# A nanobody against a helical surface of a DUF1871 protein

The starting design was a 115-residue nanobody that could not be placed with any confidence on its target, a DUF1871 domain-containing protein from Microbacterium. All structures and binding outcomes here come from prediction, and none was measured.

Target sequence: MQTSSPPRSLSPAALRVRAILWEWDPIGVRDIGDGWPDDEYDDLIIPILEALASGPALDELAADLRTVIEVDYGLPSPDGCHDVAALLLRLGD

Starting nanobody: QLQLVESGGGLVQAGGSMRLSCAASRNISLLVIGWHRQAPGKQRELVAKIVVKGEYYADSVKGRFTISRDNTKNTVYLQMNSLKVEDTAVYYCAAYDSESRRYYWGQGTQVTVSS

The predicted pose of the binder on its target:
């Protein structure tokens, strides 16, 4: 039984985080084909918003994103962690 | 940069329970952080870790130990139940830094389980 769908009430900030993560796509699922859900990374939204609330340095946030991909997903070091971190930090502007 | 401060160790009888705490100096919502232990004469081993997507436990502690975190307090806990003499070790809190490919470590806290 499929019970997962994105919350209808995602804040504008949460929606921006989702879009940034989907464009980054460190697992590489966006180009697999039609129908892959664009909510693949939604479990990271709240942790990222919490991290952003603490006011992290760019290098710290980038390293934390790299850790998530390498340790949580078990994947090689992804490209673009600094660029993604910079985009995320801009959400507080 | 990242500092980890453990508390909660001590002496406990076999079959007893104990909770360890690890306070972090910054937000842990995206960190991989957990507990390792080193018994006398043995190599250090991973006990439990908490990641963004879930938790991992060594086979020797599954069902007896529970890792949890409170992101608002930047603190990770290890609840240890049904303790055995072989659980005697120094327990270390550790978080992985993928940029340096090194762990940041706490000072360690001794857990001694007496029969």
């Amino acid at each position: 039984m499929q019970t997962s769908s994105p919350p209808r009430s995602l804040s504008p900030a949460a929606l921006r985080v989702r879009a940034i993560l989907w464009e980054w796509d460190p697992i590489g699922v966006r180009d697999i084909g039609d129908g892959w859900p664009d909510d693949e990374y939604d479990d990271l939204i709240i942790p990222i918003l919490e991290a952003l609330a603490s006011g992290p340095a760019l290098d710290e946030l980038a390293a934390d994103l790299r850790t998530v991909i390498e340790v949580d997903y078990g994947l090689p070091s992804p490209d673009g962690c600094h660029d993604v971190a910079a985009l995320l930090l801009r959400l507080g502007d | 940069q990242l500092q980890l401060v453990e508390s909660g160790g001590g002496l406990v009888q076999a079959g007893g329970s104990m909770r360890l705490s690890c306070a972090a100096s910054r937000n842990i919502s995206l960190l991989v952080i957990g507990w390792h232990r080193q018994a006398p004469g043995k190599q250090r081993e991973l006990v439990a870790k908490i990641v963004v997507k879930g938790e991992y436990y060594a086979d020797s502690v599954k069902g007896r130990f529970t890792i949890s975190r409170d992101n608002t307090k930047n603190t990770v806990y290890l609840q240890m139940n049904s303790l055995k003499v072989e659980d005697t070790a120094v327990y270390y809190c550790a978080a992985y830094d993928s940029e340096s490919r090194r762990y940041y470590w706490g000072q360690g806290t001794q857990v001694t389980v007496s029969s």

Residues are numbered sequentially along each chain, with no antibody numbering scheme, and belong to the nanobody unless marked as the target's. Each mutant was made from and compared with the current lead, the best design up to that point.

## Position 99 in CDR3

The first mutant carried Glu99Ser, and computed binding went up sharply. The nanobody now had a defined pose, with Ser99 just brushing the target's Ala63 and Arg66. So light a contact suggests that the gain came mainly from removing the glutamate, whose charge may have been unwelcome on this acid-rich surface. This mutant became the current lead.

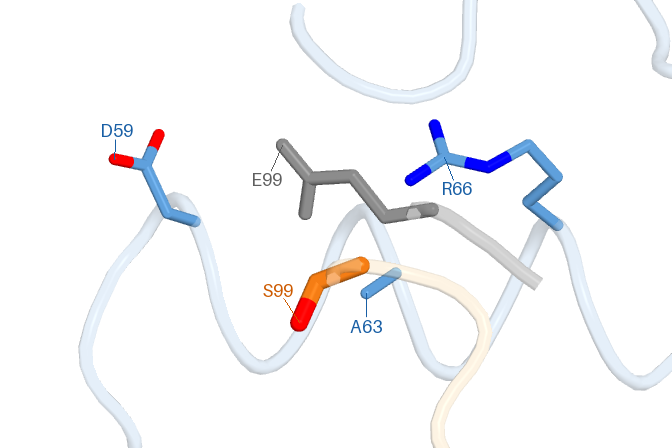
Glu99Ser, with the old side chain in gray, the new one in orange, and the target's Asp59, Ala63 and Arg66 in blue. Throughout, dashed lines are the polar contacts of just the one model drawn; some don't hold up in repeat predictions, and the text doesn't count them.

## CDR1 and neighboring CDR2

With Ile33Ser in CDR1, computed binding went up. Neither side chain made steady contact with the target, so the effect was probably indirect. Ser29 traded a hydrogen bond to the target's Glu50 for bonds to the backbone of target Pro47 and Ala51, while Ser98 went from hydrogen bonding with target Ala63 to resting against it. Ile33Ser was carried forward.

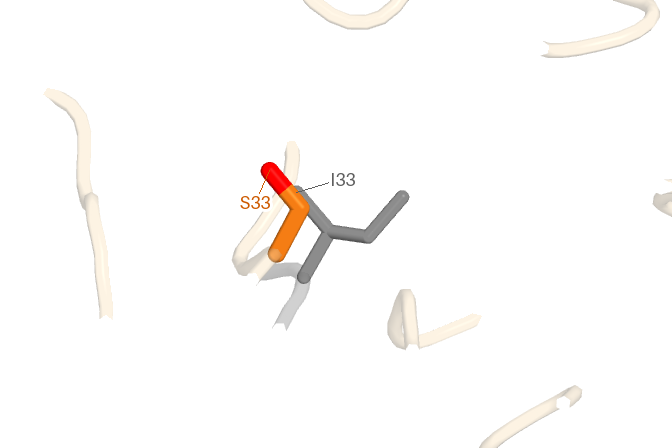
Ile33Ser, with no target residue near enough to be drawn.

Pairing Ser29Ile with Lys53Arg in CDR2 sent computed binding far down. Ile29 lay against the target's Pro47, Glu50 and Ala51 but had no hydroxyl for the backbone hydrogen bonds. Arg53 kept the salt bridge to target Asp43 and lost lysine's hydrogen bond to target Tyr73. Leu30 and Asn71 also lost some packing. Neither mutation could be blamed alone, and both were dropped.

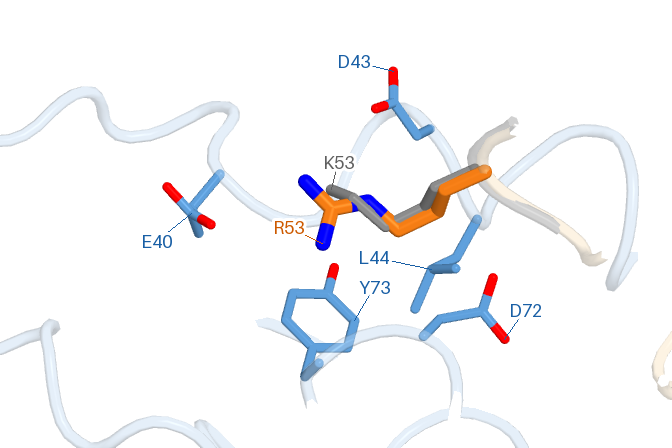
Lys53Arg beside the target's Glu40, Asp43, Leu44, Asp72 and Tyr73.

Ser29Asp and Leu31Tyr came together, and computed binding dropped steeply. The nanobody took a different pose, in which Asp29 had no lasting contact and Tyr31 grazed the target's Tyr73, whereas leucine had grazed target Asp64. Added negative charge, added bulk or both may have unsettled CDR1.

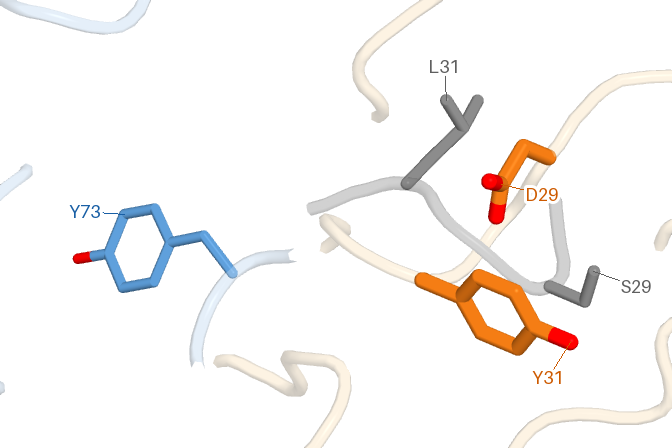
Ser29Asp and Leu31Tyr with the target's Tyr73, the old binder laid onto the new pose.

## CDR3 along the target helix

Ser98Arg brought computed binding down by a wide margin. Serine had nestled against the target's Ala63, hydrogen bonding to target Asp64 and Thr67 and making a backbone hydrogen bond with target Arg66. With arginine, no reliable pose emerged. A long, positive side chain probably fits poorly where a small hydroxyl sits so close to the helix.

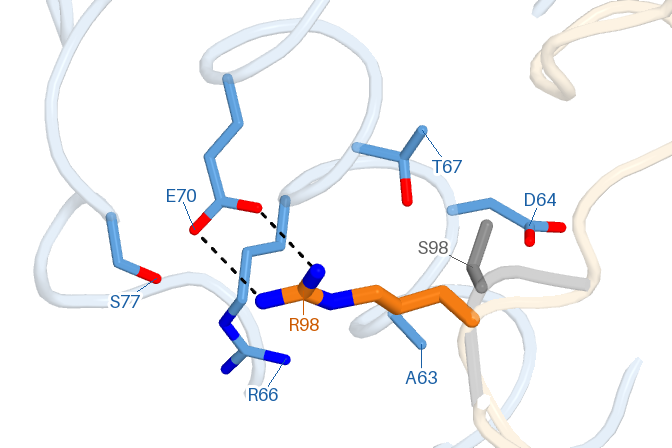
Ser98Arg among the target's Ala63, Asp64, Arg66, Thr67, Glu70 and Ser77.

The next mutant combined Tyr96Asn and Arg101Val, and its computed binding fell heavily. Tyr96 had rested on the target's Thr67, while Arg101 had lain along target Arg66, despite their like charges, and formed a salt bridge with target Glu70. Removing the ring and the charge together left the nanobody without a credible placement, though the share of each was unclear.

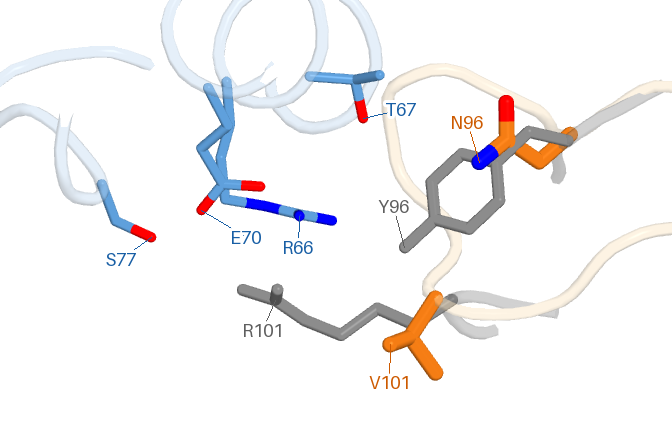
Tyr96Asn and Arg101Val laid onto the earlier pose, near the target's Arg66, Thr67, Glu70 and Ser77.

With Ser99Asp, computed binding went down sharply. Serine had lightly touched the target's Glu60 and Ala63, whereas aspartate held no steady contact and the nanobody sat differently. Both acidic residues had now fared much worse than serine here, which points to repulsion from target carboxylates such as Glu60.

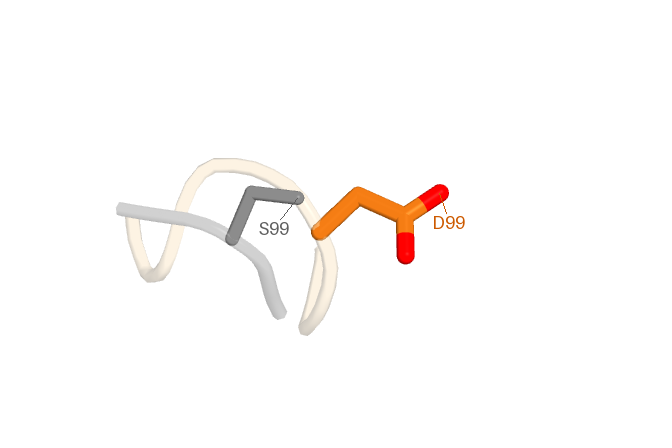
Ser99Asp, with the old binder laid onto the new pose and no target residue close enough to show.

## Around the target's Pro47 and Asp72

Val52Arg in CDR2 drove computed binding far down. Valine had packed against the target's Leu44 and Pro47, with a backbone hydrogen bond to target Asp72, and the mutant had no dependable pose. This nonpolar patch likely suits a compact hydrophobic residue better than a long, charged one.

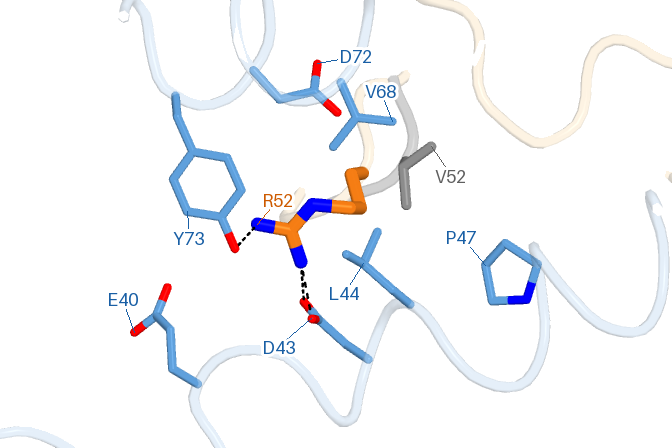
Val52Arg with target residues including Leu44, Pro47, Val68 and Asp72.

Ser29Ala left computed binding about where it was. Alanine gave up the hydrogen bonds to the backbone of the target's Pro47 and Ala51 but sat against both residues. Those bonds were apparently dispensable when a small nonpolar side chain filled the space. The current lead kept its serine.

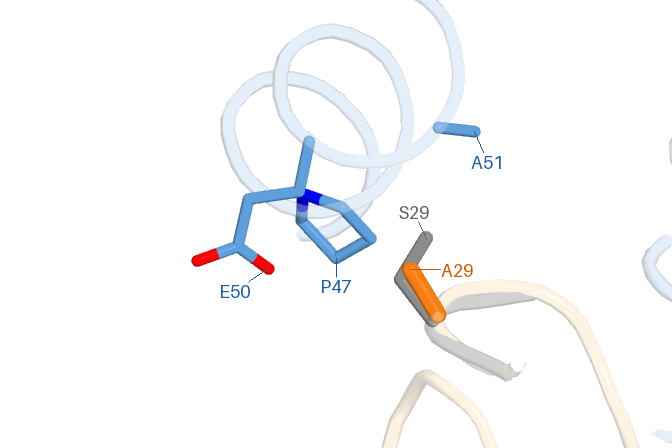
Ser29Ala next to the target's Pro47, Glu50 and Ala51.

When Val51Gly in CDR2 was combined with Arg102Glu in CDR3, computed binding went up. Valine had leaned on the target's Asp72, which glycine only skimmed, and position 102 had no steady contact before or after. New packing appeared elsewhere: Leu31 on target Asp64, Val52 on target Asp72 and Tyr96 on target Val71. Lys53 lost its backbone hydrogen bond to target Asp72. The loops may have settled more snugly, but neither mutation could be credited alone. Both joined the current lead.

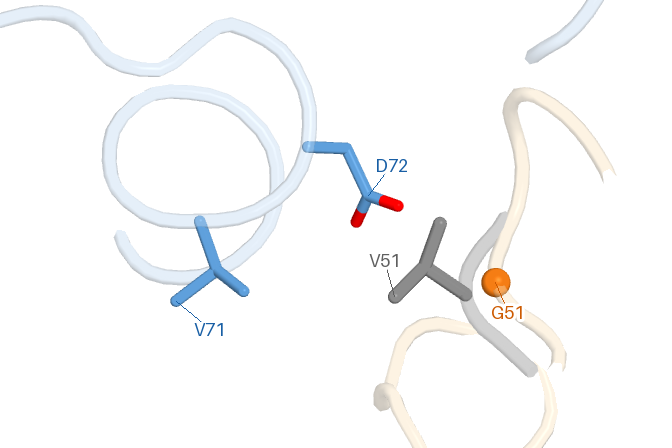
Val51Gly beside the target's Val71 and Asp72.

## Where CDR2 and CDR3 meet the target

Lys53Thr together with Tyr96Lys took computed binding steeply down. Lys53 had formed salt bridges with the target's Glu40 and Asp43, and Tyr96 had covered target Thr67 and Val71. No trustworthy pose remained, plausibly because threonine cannot supply the charge and lysine lacks the broad aromatic face.

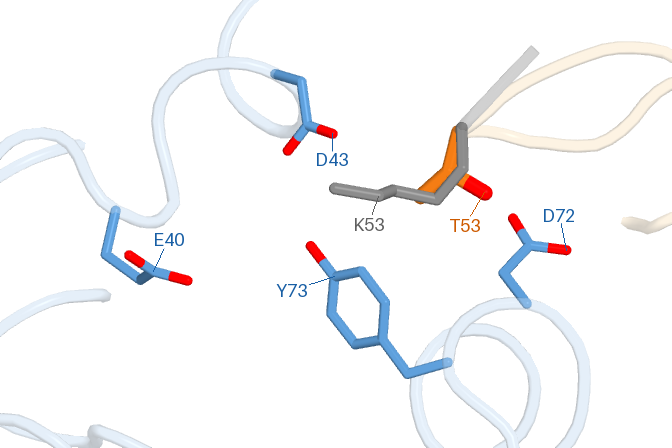
Lys53Thr near the target's Glu40, Asp43, Asp72 and Tyr73.

After Gly51Tyr, computed binding went down. In place of glycine's faint touch on the target's Asp72, the new ring packed against target Val71, and Tyr96 lost its own contact with that residue. Leu31 also parted from target Asp64, and Arg101 from target Ser77, although Lys53 regained its backbone hydrogen bond. The bulky side chain seems to have made its contact at the expense of others.

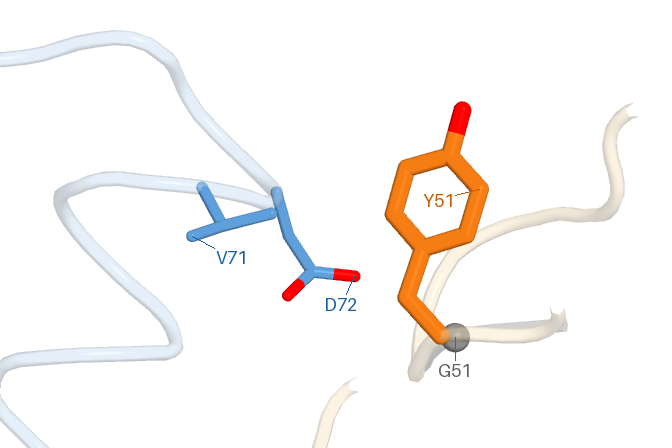
Gly51Tyr alongside the target's Val71 and Asp72.

Tyr96Ala produced a large fall in computed binding. The packing on the target's Thr67 and Val71 gave way to a glancing contact with target Leu75. The pose shifted, and both Ser29 and Ser98 lost hydrogen bonds. Because this mutant changed only position 96, it suggests that the ring helps seat the whole nanobody.

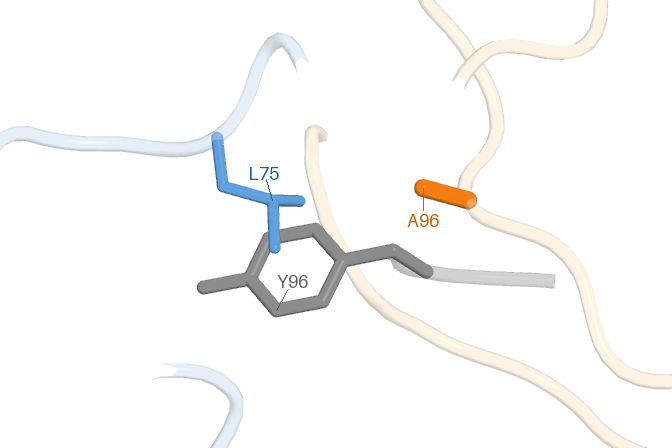
Tyr96Ala with the target's Leu75, the old binder laid onto the new pose.

The charge reversal Lys53Asp pushed computed binding far down. Lysine had paired with the target's Glu40 and Asp43 while lying against target Asp72 and Tyr73. Aspartate would face that acidic cluster with a negative charge of its own, a likely reason why no convincing pose was found.

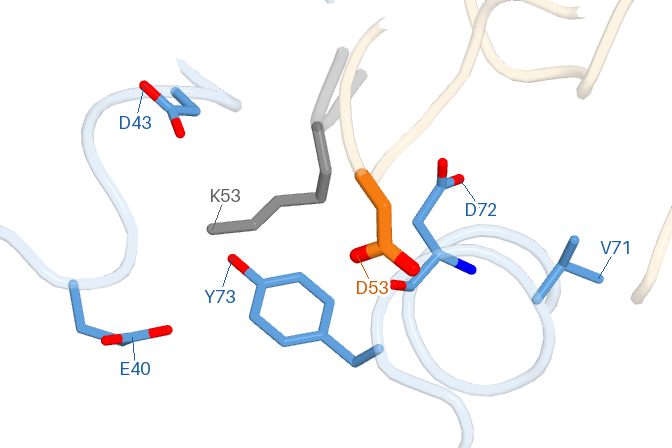
Lys53Asp laid onto the earlier pose, with the target's Glu40, Asp43, Val71, Asp72 and Tyr73.

## Near the target's Glu70 and Ala51

With Arg101Asn, computed binding went down. Arginine had provided a salt bridge to the target's Glu70, a hydrogen bond to target Ser77 and packing on target Arg66. The shorter, neutral asparagine held none of these, and some CDR1 and CDR2 contacts changed too. Arginine's interactions apparently outweighed the cost of a nearby like charge.

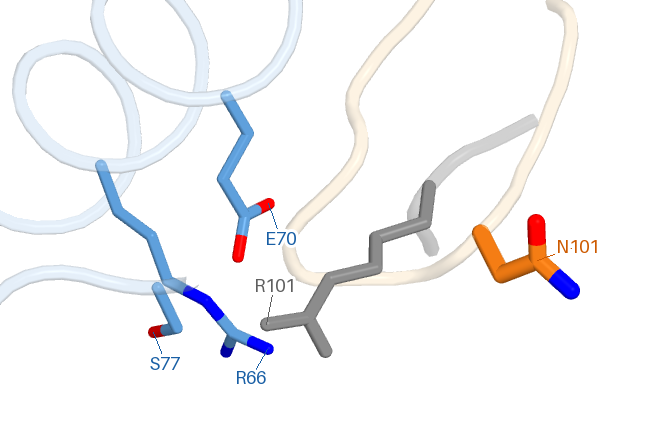
Arg101Asn near the target's Arg66, Glu70 and Ser77.

Ser98Ile and Arg101Phe were introduced together, and computed binding fell a long way. Neither hydrophobic side chain could reproduce serine's hydrogen bonds to the target's Asp64 and Thr67 or arginine's salt bridge to target Glu70. The nanobody could no longer be placed reliably, and either mutation or both may have been responsible.

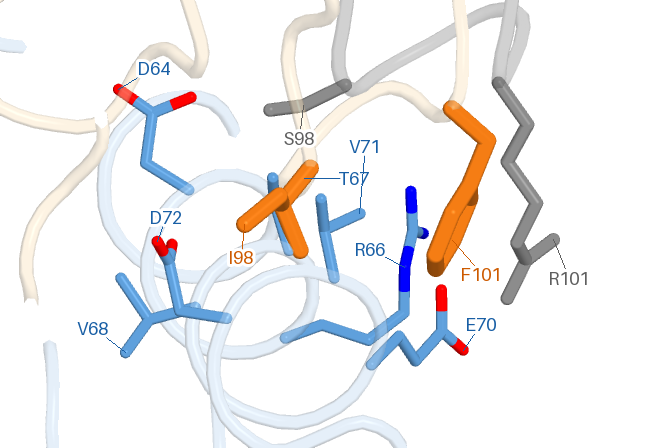
Ser98Ile and Arg101Phe laid onto the earlier pose, with target residues including Asp64, Arg66, Thr67 and Glu70.

Ser29Ala was tried again, now alongside Gly51 and Glu102, and computed binding held roughly level. Packing against the target's Pro47 replaced the hydrogen bonds to the target backbone, again suggesting that the hydroxyl was optional. Serine stayed.

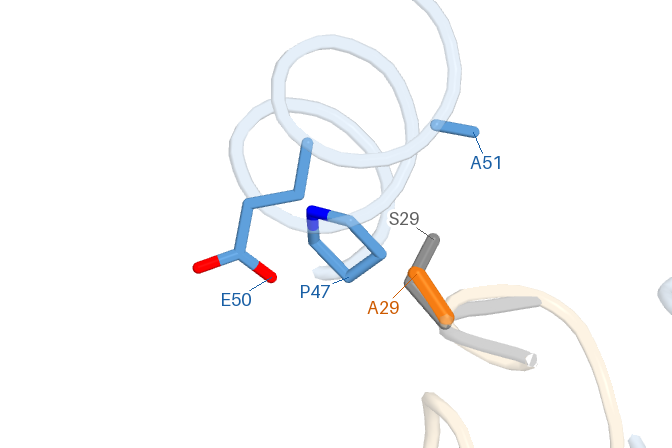
Ser29Ala beside the target's Pro47, Glu50 and Ala51.

## The whole interface

The best design carried Ile33Ser, Val51Gly, Glu99Ser and Arg102Glu. Its computed binding was far above that of the start, and its interface was predicted with confidence.

Final nanobody: QLQLVESGGGLVQAGGSMRLSCAASRNISLLVSGWHRQAPGKQRELVAKIGVKGEYYADSVKGRFTISRDNTKNTVYLQMNSLKVEDTAVYYCAAYDSSSREYYWGQGTQVTVSS

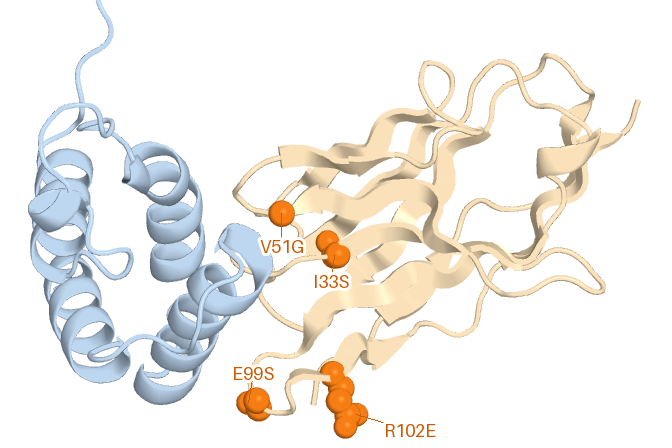
The final complex, with the target in pale blue, the nanobody in pale orange and the side chains that differ from the start as orange spheres.

The predictions favor a binder that meets this target's acidic helices with well-placed positive charges: Lys53 for target Glu40 and Asp43, and Arg101 for target Glu70. They also favor a compact hydrophobic residue at 52, an aromatic ring at 96 over target Thr67 and Val71, and a small hydrogen-bonding side chain at 98. In the final model, Arg26 paired with target Glu60 and Asp64, and Leu30 packed among target Pro47, Ile48 and Val68, though neither position was varied.

Around these contacts, the predictions lean toward small residues: serine or alanine at 29, serine at 33 and 99, and glycine over tyrosine at 51. They disfavor acids at 53 or 99 and loss of the ring at 96. They also disfavor arginine at 52 or 98, so even on an acidic target, a positive charge appears to help only where it has room and a partner.